A tryptophan, set beside a histidine on a helix, was the landmark of the surface we are going to look at. It belonged to our target, a DUF3846 domain-containing protein from Micrococcaceae.

The target had this sequence: MQAAIIPADRTQPIRFEEITPDLETLQSLAGGDIQLVGLRPYSMNMYLNENGKLEALPANPRATVLCHWSEAIRADDFICGDAIILGPIDDDGEETGLRDVQVDWLRRFEAENSAPAATEQQ

The binder was a nanobody, and it started as: EVQLVESGGGLVQPGGSLTLSCAASGFTDEPLITAWYRQAPGKKRELVAFIIDDGGTSYMDSVKGRFTISRDNAKNSVYLQMNSLRAEDTAVYYCAALAEELPGMSWGQGTLVTVSS

Computed backbone of the complex, before any changes:
Amino acid sequence: MQAAIIPADRTQPIRFEEITPDLETLQSLAGGDIQLVGLRPYSMNMYLNENGKLEALPANPRATVLCHWSEAIRADDFICGDAIILGPIDDDGEETGLRDVQVDWLRRFEAENSAPAATEQQ
Amino acid sequence: EVQLVESGGGLVQPGGSLTLSCAASGFTDEPLITAWYRQAPGKKRELVAFIIDDGGTSYMDSVKGRFTISRDNAKNSVYLQMNSLRAEDTAVYYCAALAEELPGMSWGQGTLVTVSS
């Protein structure tokens, strides 16, 4: 199923990959034990390392902003490490992939976050 | 000691403009995120706009095309230019920053913007 991977390293773009969302795959992508954070206004779920701060993983500004836009975490909190985005859990409790509208939204989000500031004019 | 100090709030007519400023001091490295939040009376604080350290920006839908966030690294300052102001923009506006060396977001004291005839 279609997933988005948001690296903590902002020099790397958001990737869109087909994955099998089993626990082992999600743990490998997140780099440890995982937690789920709901991005309810966008009908998406974010998976991340539940111990990211304890393991001193780098802050993820793009994932943090997504969580703040969604009110999924407290405004004084932030996300560490790589983040994996999937669609909502279905009525049977199964993972779902990103739909084209969600992929398009994330591509527009990335384009806004990749704009250079040094020569920026209004 | 990290500080964020907002200025530029005030009373303005609908359709008017204001520029908010956020002066940052005491950070060891440039903040990863600098953002403007606002809180209207009786409402939850909401993210309005942000700028990240490579210059990427984003805005809440209701302010796109009207508000512009910008950064002047020489002055360690971030600005929010607010045009075509509406009554629903009335709020206390807060500057906030995420720096990797700190345990969470740092916040300014807020500056009041009132849009009223």
């Amino acid at each position: 199923m279609q997933a988005a991977i948001i690296p903590a390293d902002r020099t790397q773009p958001i990737r869109f990959e087909e994955i099998t969302p089993d626990l082992e795959t999600l743990q490998s992508l997140a780099g440890g034990d995982i937690q789920l954070v709901g991005l309810r206004p966008y009908s998406m779920n974010m998976y991340l390392n539940e111990n990211g701060k304890l393991e001193a993983l780098p802050a993820n500004p793009r994932a943090t902003v997504l969580c703040h836009w969604s009110e999924a975490i407290r405004a004084d909190d932030f996300i560490c490490g790589d983040a994996i985005i999937l669609g909502p859990i279905d009525d049977d409790g199964e993972e779902t992939g990103l739909r084209d509208v969600q992929v398009d939204w994330l591509r527009r989000f990335e384009a806004e976050n990749s704009a250079p500031a040094a020569t920026e004019q209004q | 000691e990290v500080q964020l100090v907002e200025s530029g709030g005030g009373l303005v007519q609908p359709g008017g403009s204001l520029t908010l400023s956020c002066a940052a001091s005491g950070f060891t490295d440039e903040p990863l995120i600098t953002a403007w939040y606002r809180q209207a009376p009786g409402k939850k604080r909401e993210l309005v706009a942000f700028i990240i350290d490579d210059g990427g920006t984003s805005y809440m839908d209701s302010v796109k095309g009207r508000f512009t966030i910008s950064r002047d690294n020489a002055k360690n300052s971030v600005y929010l230019q607010m045009n075509s102001l509406r009554a629903e923009d009335t709020a206390v506006y807060y500057c906030a920053a995420l720096a990797e060396e700190l345990p969470g977001m740092s916040w300014g004291q807020g500056t009041l913007v009132t849009v009223s005839s």

Every structure and every change in binding I describe was predicted by computer, and none was observed at the bench. Numbering runs sequentially along each chain, with no antibody scheme.

That tryptophan was target W69, and the binder's L47, F50 and M60 lay against it. Binder Y37 hydrogen-bonded to target H68 next door, while CDR3 reached a target loop around D76 and F78. Each variant was compared with the best design so far, which I'll call the reference.

We begin in CDR3 with G104S, where the glycine only grazed target F78. The binder carrying this substitution was predicted to match the reference. The serine brushed target D76 and F78, apparently too lightly to matter, and the starting design stayed in place.

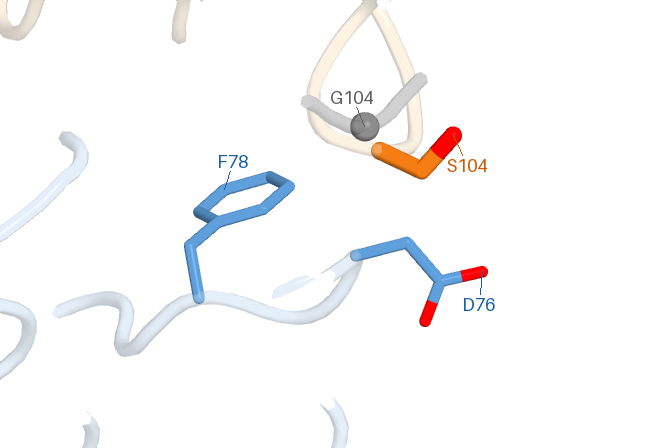
G104S near target D76 and F78, with the old side chain gray, the new one orange and target residues blue. These views use one predicted model apiece and draw its polar contacts as dashes; the text follows the consensus of the predictions, so the two can differ.

I33M/G104S paired that serine with a change in CDR1, where I33 had rested on target P61 and T64. Its predicted affinity came out far ahead, and it became the reference, with both substitutions carried forward. M33 lay against target P61 and V65, and binder L47 gained a backbone hydrogen bond to target W69. Since the serine alone had done little, the difference points to the methionine, whose longer, unbranched chain probably fitted this nonpolar helical surface better.

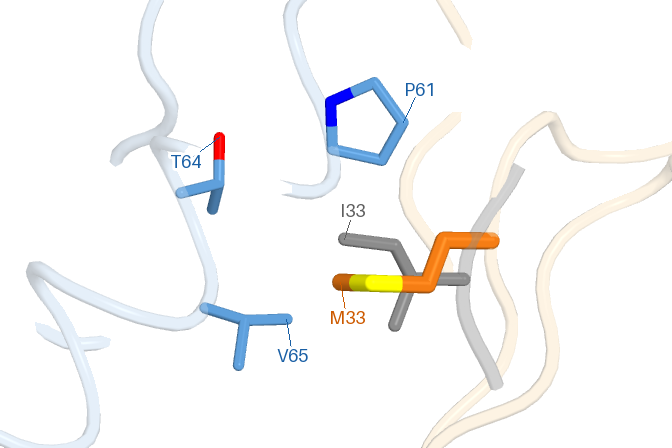
I33M beside target P61, T64 and V65.

In CDR2, I52S/G56Y replaced an isoleucine that sat on target P61 and a glycine that skimmed target N113 and A115. The calculation placed it far below the reference. S52 hydrogen-bonded to target R10 and Y56 leaned on target N113 and S114, but position 52 no longer reached the proline. Losing that nonpolar cover may have been costly, though the tyrosine could also have been responsible.

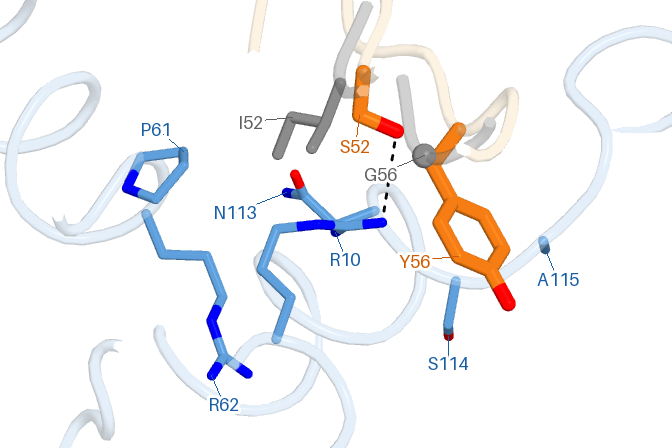
I52S and G56Y among target R10, P61, N113 and S114.

Next came L32H/M33D. Both original residues touched target P61, with the leucine also meeting target A59 and the methionine target V65. Predicted binding was greatly diminished. The binder could not be placed reliably, so I have no new contacts to describe. A charged aspartate would be expensive to bury against proline and valine, which is a plausible explanation, but the histidine's share is unknown.

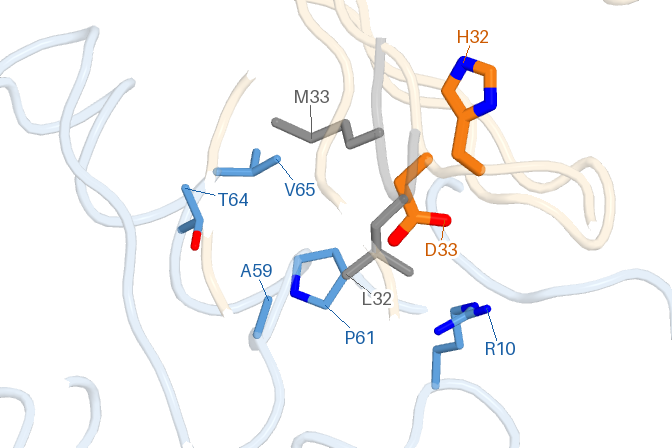
L32H and M33D with target A59, P61 and V65.

M33I/E100Q took the methionine off target P61 and V65 and replaced a CDR3 glutamate that hydrogen-bonded to the backbone of target A59. Relative to the reference, it was expected to bind far worse. I33 returned to target P61 and T64, missing the valine, and Q100 only brushed target P58 and A59. That fits the earlier advantage of methionine, although the lost hydrogen bond may have contributed.

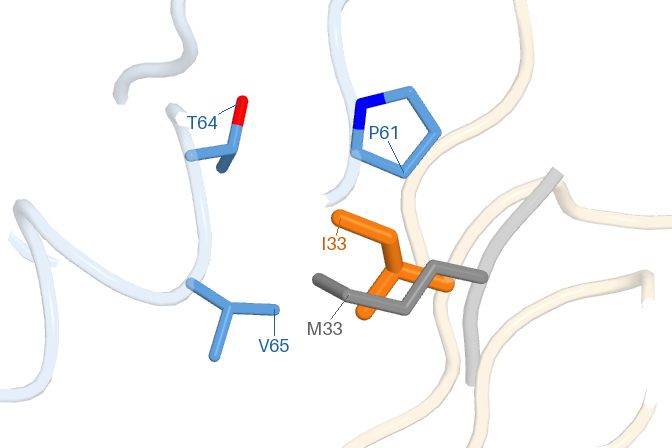
M33I beside target P61, T64 and V65.

With G56D/L98W, the changes fell on the glycine near target N113 and A115 and on a CDR3 leucine seated against target T64 and F78. This binder was predicted to underperform the reference by a wide margin. No dependable arrangement of the complex emerged. Tryptophan may have been too bulky for the leucine's space, or aspartate unwelcome so near the acidic target E112.

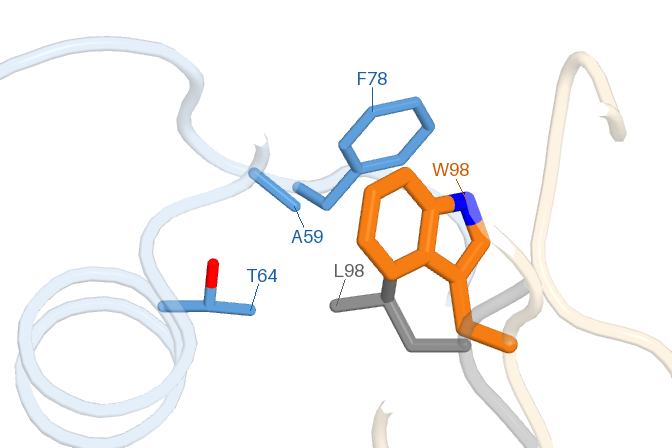
L98W with target A59, T64 and F78.

L32Y/Y59I altered the leucine lying on target A59 and P61, along with a CDR2 tyrosine in faint contact with target W69. Its computed affinity came out far behind. The binding position was again uncertain, so contacts cannot explain the loss. An aromatic ring at 32 could have crowded the interface, or removing Y59 could have unsettled the nanobody itself.

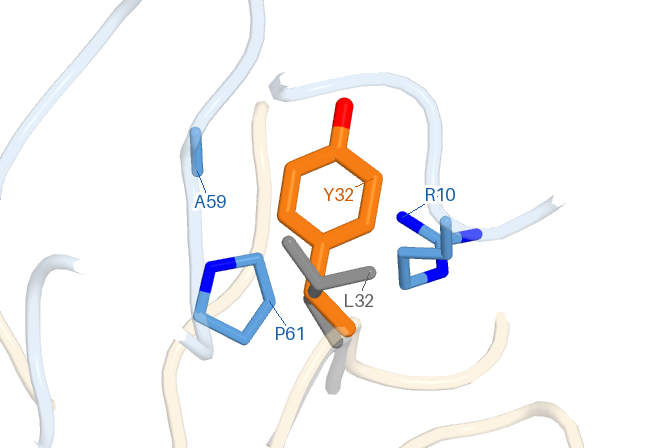
L32Y with target R10, A59 and P61.

L98Q/M105T changed CDR3, where L98 met target T64 and F78, and M105 lay across target H68, D76 and F78 with a backbone hydrogen bond to the aspartate. The prediction put it far below the reference. There was no trustworthy structure, but I would infer that polar side chains covered those aromatic rings poorly. We cannot say which substitution cost more.

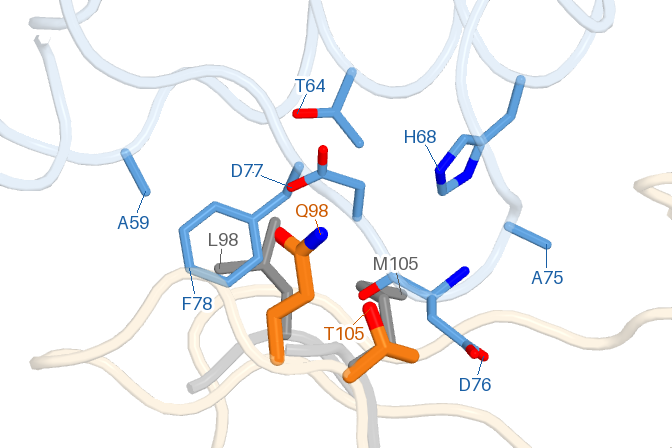
L98Q and M105T, laid onto the earlier design's pose, with target T64, H68, D76 and F78.

Now consider I52Y, a single substitution of the isoleucine resting on target P61. Modelled binding was enhanced, and this variant became the reference. Y52 kept the proline contact, extended to target R10 and N113, and hydrogen-bonded to the asparagine. A broad ring with a polar tip seems to have suited this mixed surface, enough to offset a few losses, including a salt bridge between binder K44 and target E71.

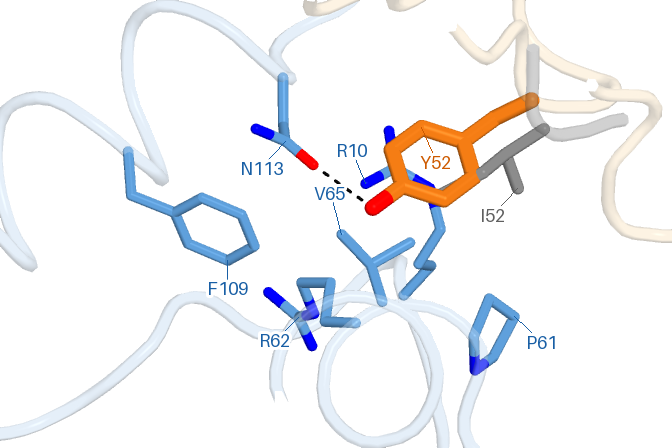
I52Y among target R10, P61, R62 and N113.

Back in CDR3, P103W/S104W replaced a proline whose backbone hydrogen-bonded to target K53 and the serine that brushed target D76 and F78. It was expected to bind about as well as the reference, and was not kept. W103 preserved the hydrogen bond and lay against target K53 and L54, while W104 met target D76 and D77. Covering mostly charged groups that are comfortable in water probably offered little net reward.

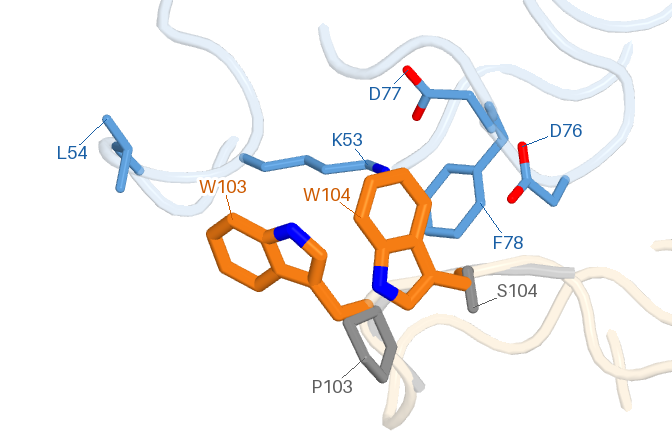
P103W and S104W beside target K53, L54, D76 and D77.

F50N/E101G exchanged a CDR2 phenylalanine pressed against target V65, W69 and N113, and a CDR3 glutamate with no steady partner on the target. This binder was predicted to outperform the reference and took its place, carrying both substitutions forward. Yet N50 only skimmed target V65, and G101 made no lasting contact. Elsewhere, binder Y52 reached target R62 and binder S58 settled against target W69, while some other contacts disappeared. The contacts do not readily explain the gain. Perhaps removing the ring let its neighbors settle, or shedding a negative charge helped against an acidic target.

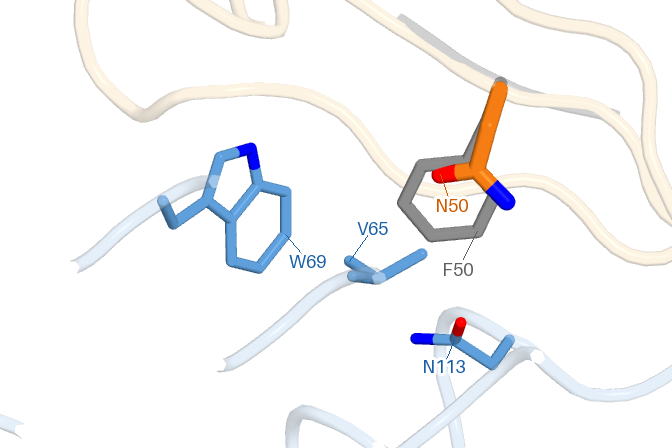
F50N beside target V65, W69 and N113.

L32I/N50F changed the leucine, by now only grazing target A59 and P61, and the asparagine at the edge of target V65. Its predicted affinity came out behind the reference. I32 sat more firmly on both partners and F50 recovered its former contacts, but binder Y52 lost target R62 and binder S58 lost target W69. With G101 still present, this hints that asparagine was preferable at 50, although L32I clouds the comparison.

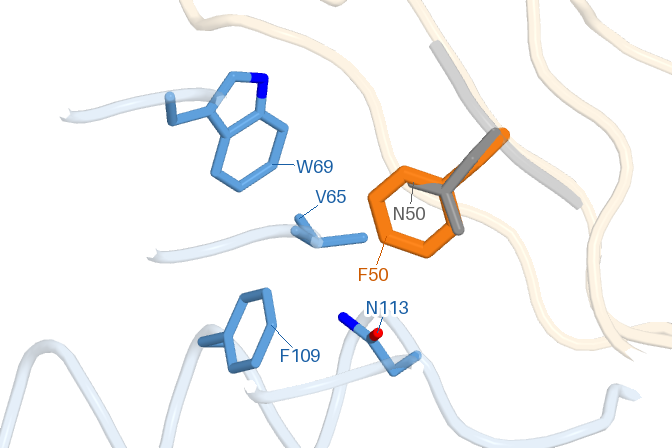
N50F beside target V65, W69, F109 and N113.

L32V/T57S shortened that same leucine near target A59 and P61, and trimmed a CDR2 threonine lightly touching target E112 and N113. The calculation placed it level with the reference, which stayed. V32 rested on target P61, and S57 remained as peripheral as the threonine. Both substitutions preserved the local chemistry, which may be why they were tolerated.

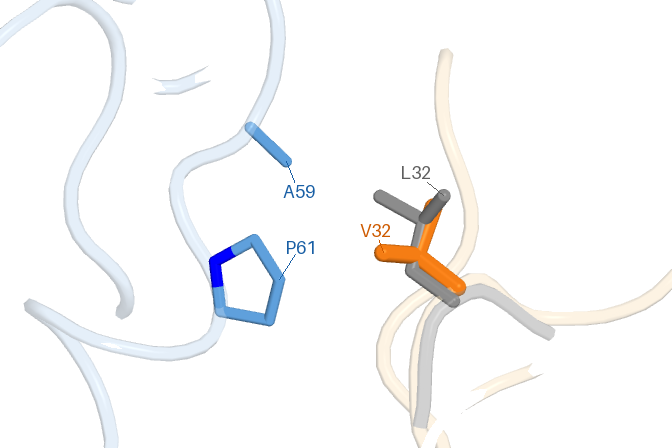
L32V beside target A59 and P61.

Then came D29G/P31I, at CDR1 positions that had no persistent contact with the target. Predicted binding was essentially unaffected, and the pair was set aside. Neither new residue engaged the target. Binder E100 lost its hydrogen bond to target A59, suggesting that this bond was not essential.

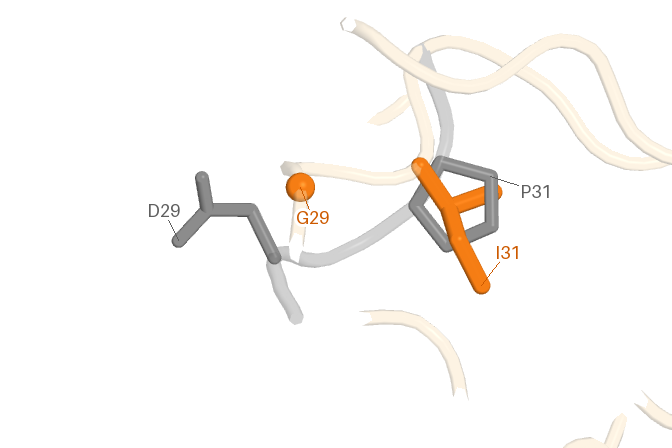
D29G and P31I, with no target residue close enough to be drawn.

G55N/G56V replaced adjacent CDR2 glycines, the first skimming target A115 and P116, the second target R10 and N113 through A115. Relative to the reference, it was expected to bind about the same, and it was not adopted. V56 leaned on target N113 and P116, but N55 found no steady partner and binder Y52 slipped off target R62. Small gains and losses may have cancelled.

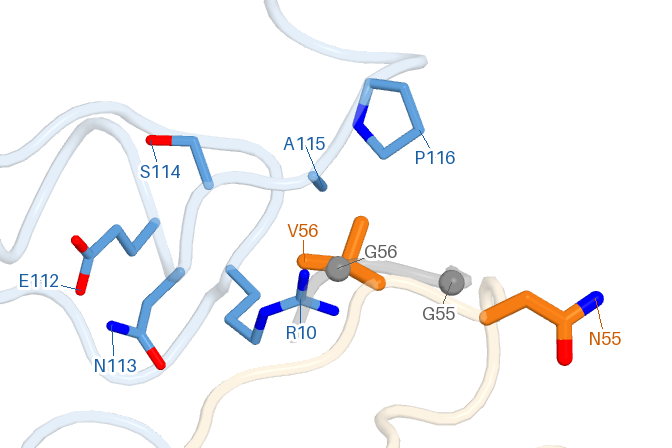
G55N and G56V near target R10, N113, A115 and P116.

S104H changed the CDR3 serine, which in this reference lay against target D76. The binder carrying it was predicted to match the reference, so serine stayed. Histidine met the same aspartate, and its extra size apparently added nothing at this tolerant position.

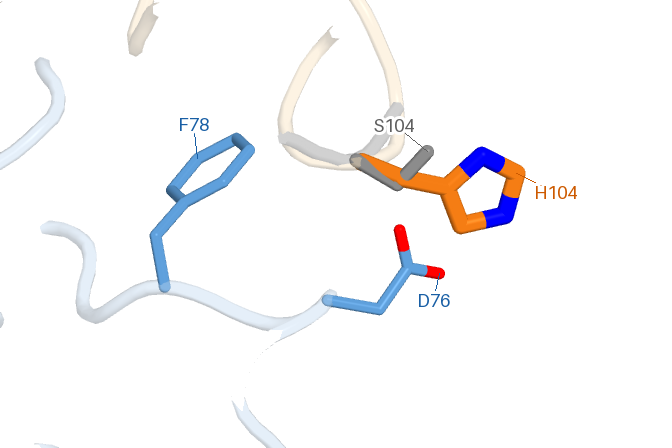
S104H beside target D76 and F78.

The best design overall was therefore I33M/F50N/I52Y/E101G/G104S, predicted to bind far better than the start, with a confidently modelled interface.

Its sequence was: EVQLVESGGGLVQPGGSLTLSCAASGFTDEPLMTAWYRQAPGKKRELVANIYDDGGTSYMDSVKGRFTISRDNAKNSVYLQMNSLRAEDTAVYYCAALAEGLPSMSWGQGTLVTVSS

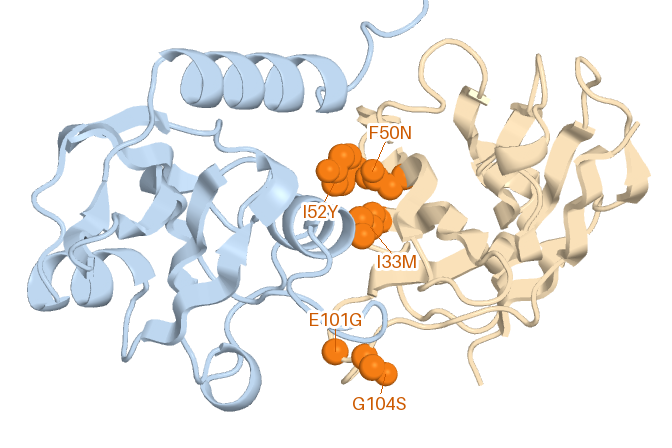
The whole final complex, with the target pale blue, the binder pale orange and the side chains that differ from the start as orange spheres.

So what did this target want from a binder? The predictions most clearly favored a flexible, nonpolar methionine at binder position 33, against target V65, and a tyrosine at 52, spanning target R10, P61 and R62 and hydrogen-bonding to target N113. They also favored keeping the binder's nonpolar L98 against target F78 and M105 against target H68 and D76, though neither was changed alone. Asparagine at 50 with glycine at 101 was favored as a pair.

Around these, binder Y37 and L47 covered the target helix bearing H68 and W69, binder W107 met target A75 and D76, and binder D54 and K64 formed salt bridges with target R10 and E112, respectively. Those positions were never varied, so their importance rests on the modelled structure.

The predictions went against variants that put polar or charged side chains at binder positions 33, 98 and 105, a small one at 52, or aromatic rings at 32 or 98, always with the caution that these came in paired substitutions. Extra bulk at 103 and 104 brought no predicted benefit. What they favored was a close chemical fit around the target's P61 and V65, and adding contacts did not in itself make a design better.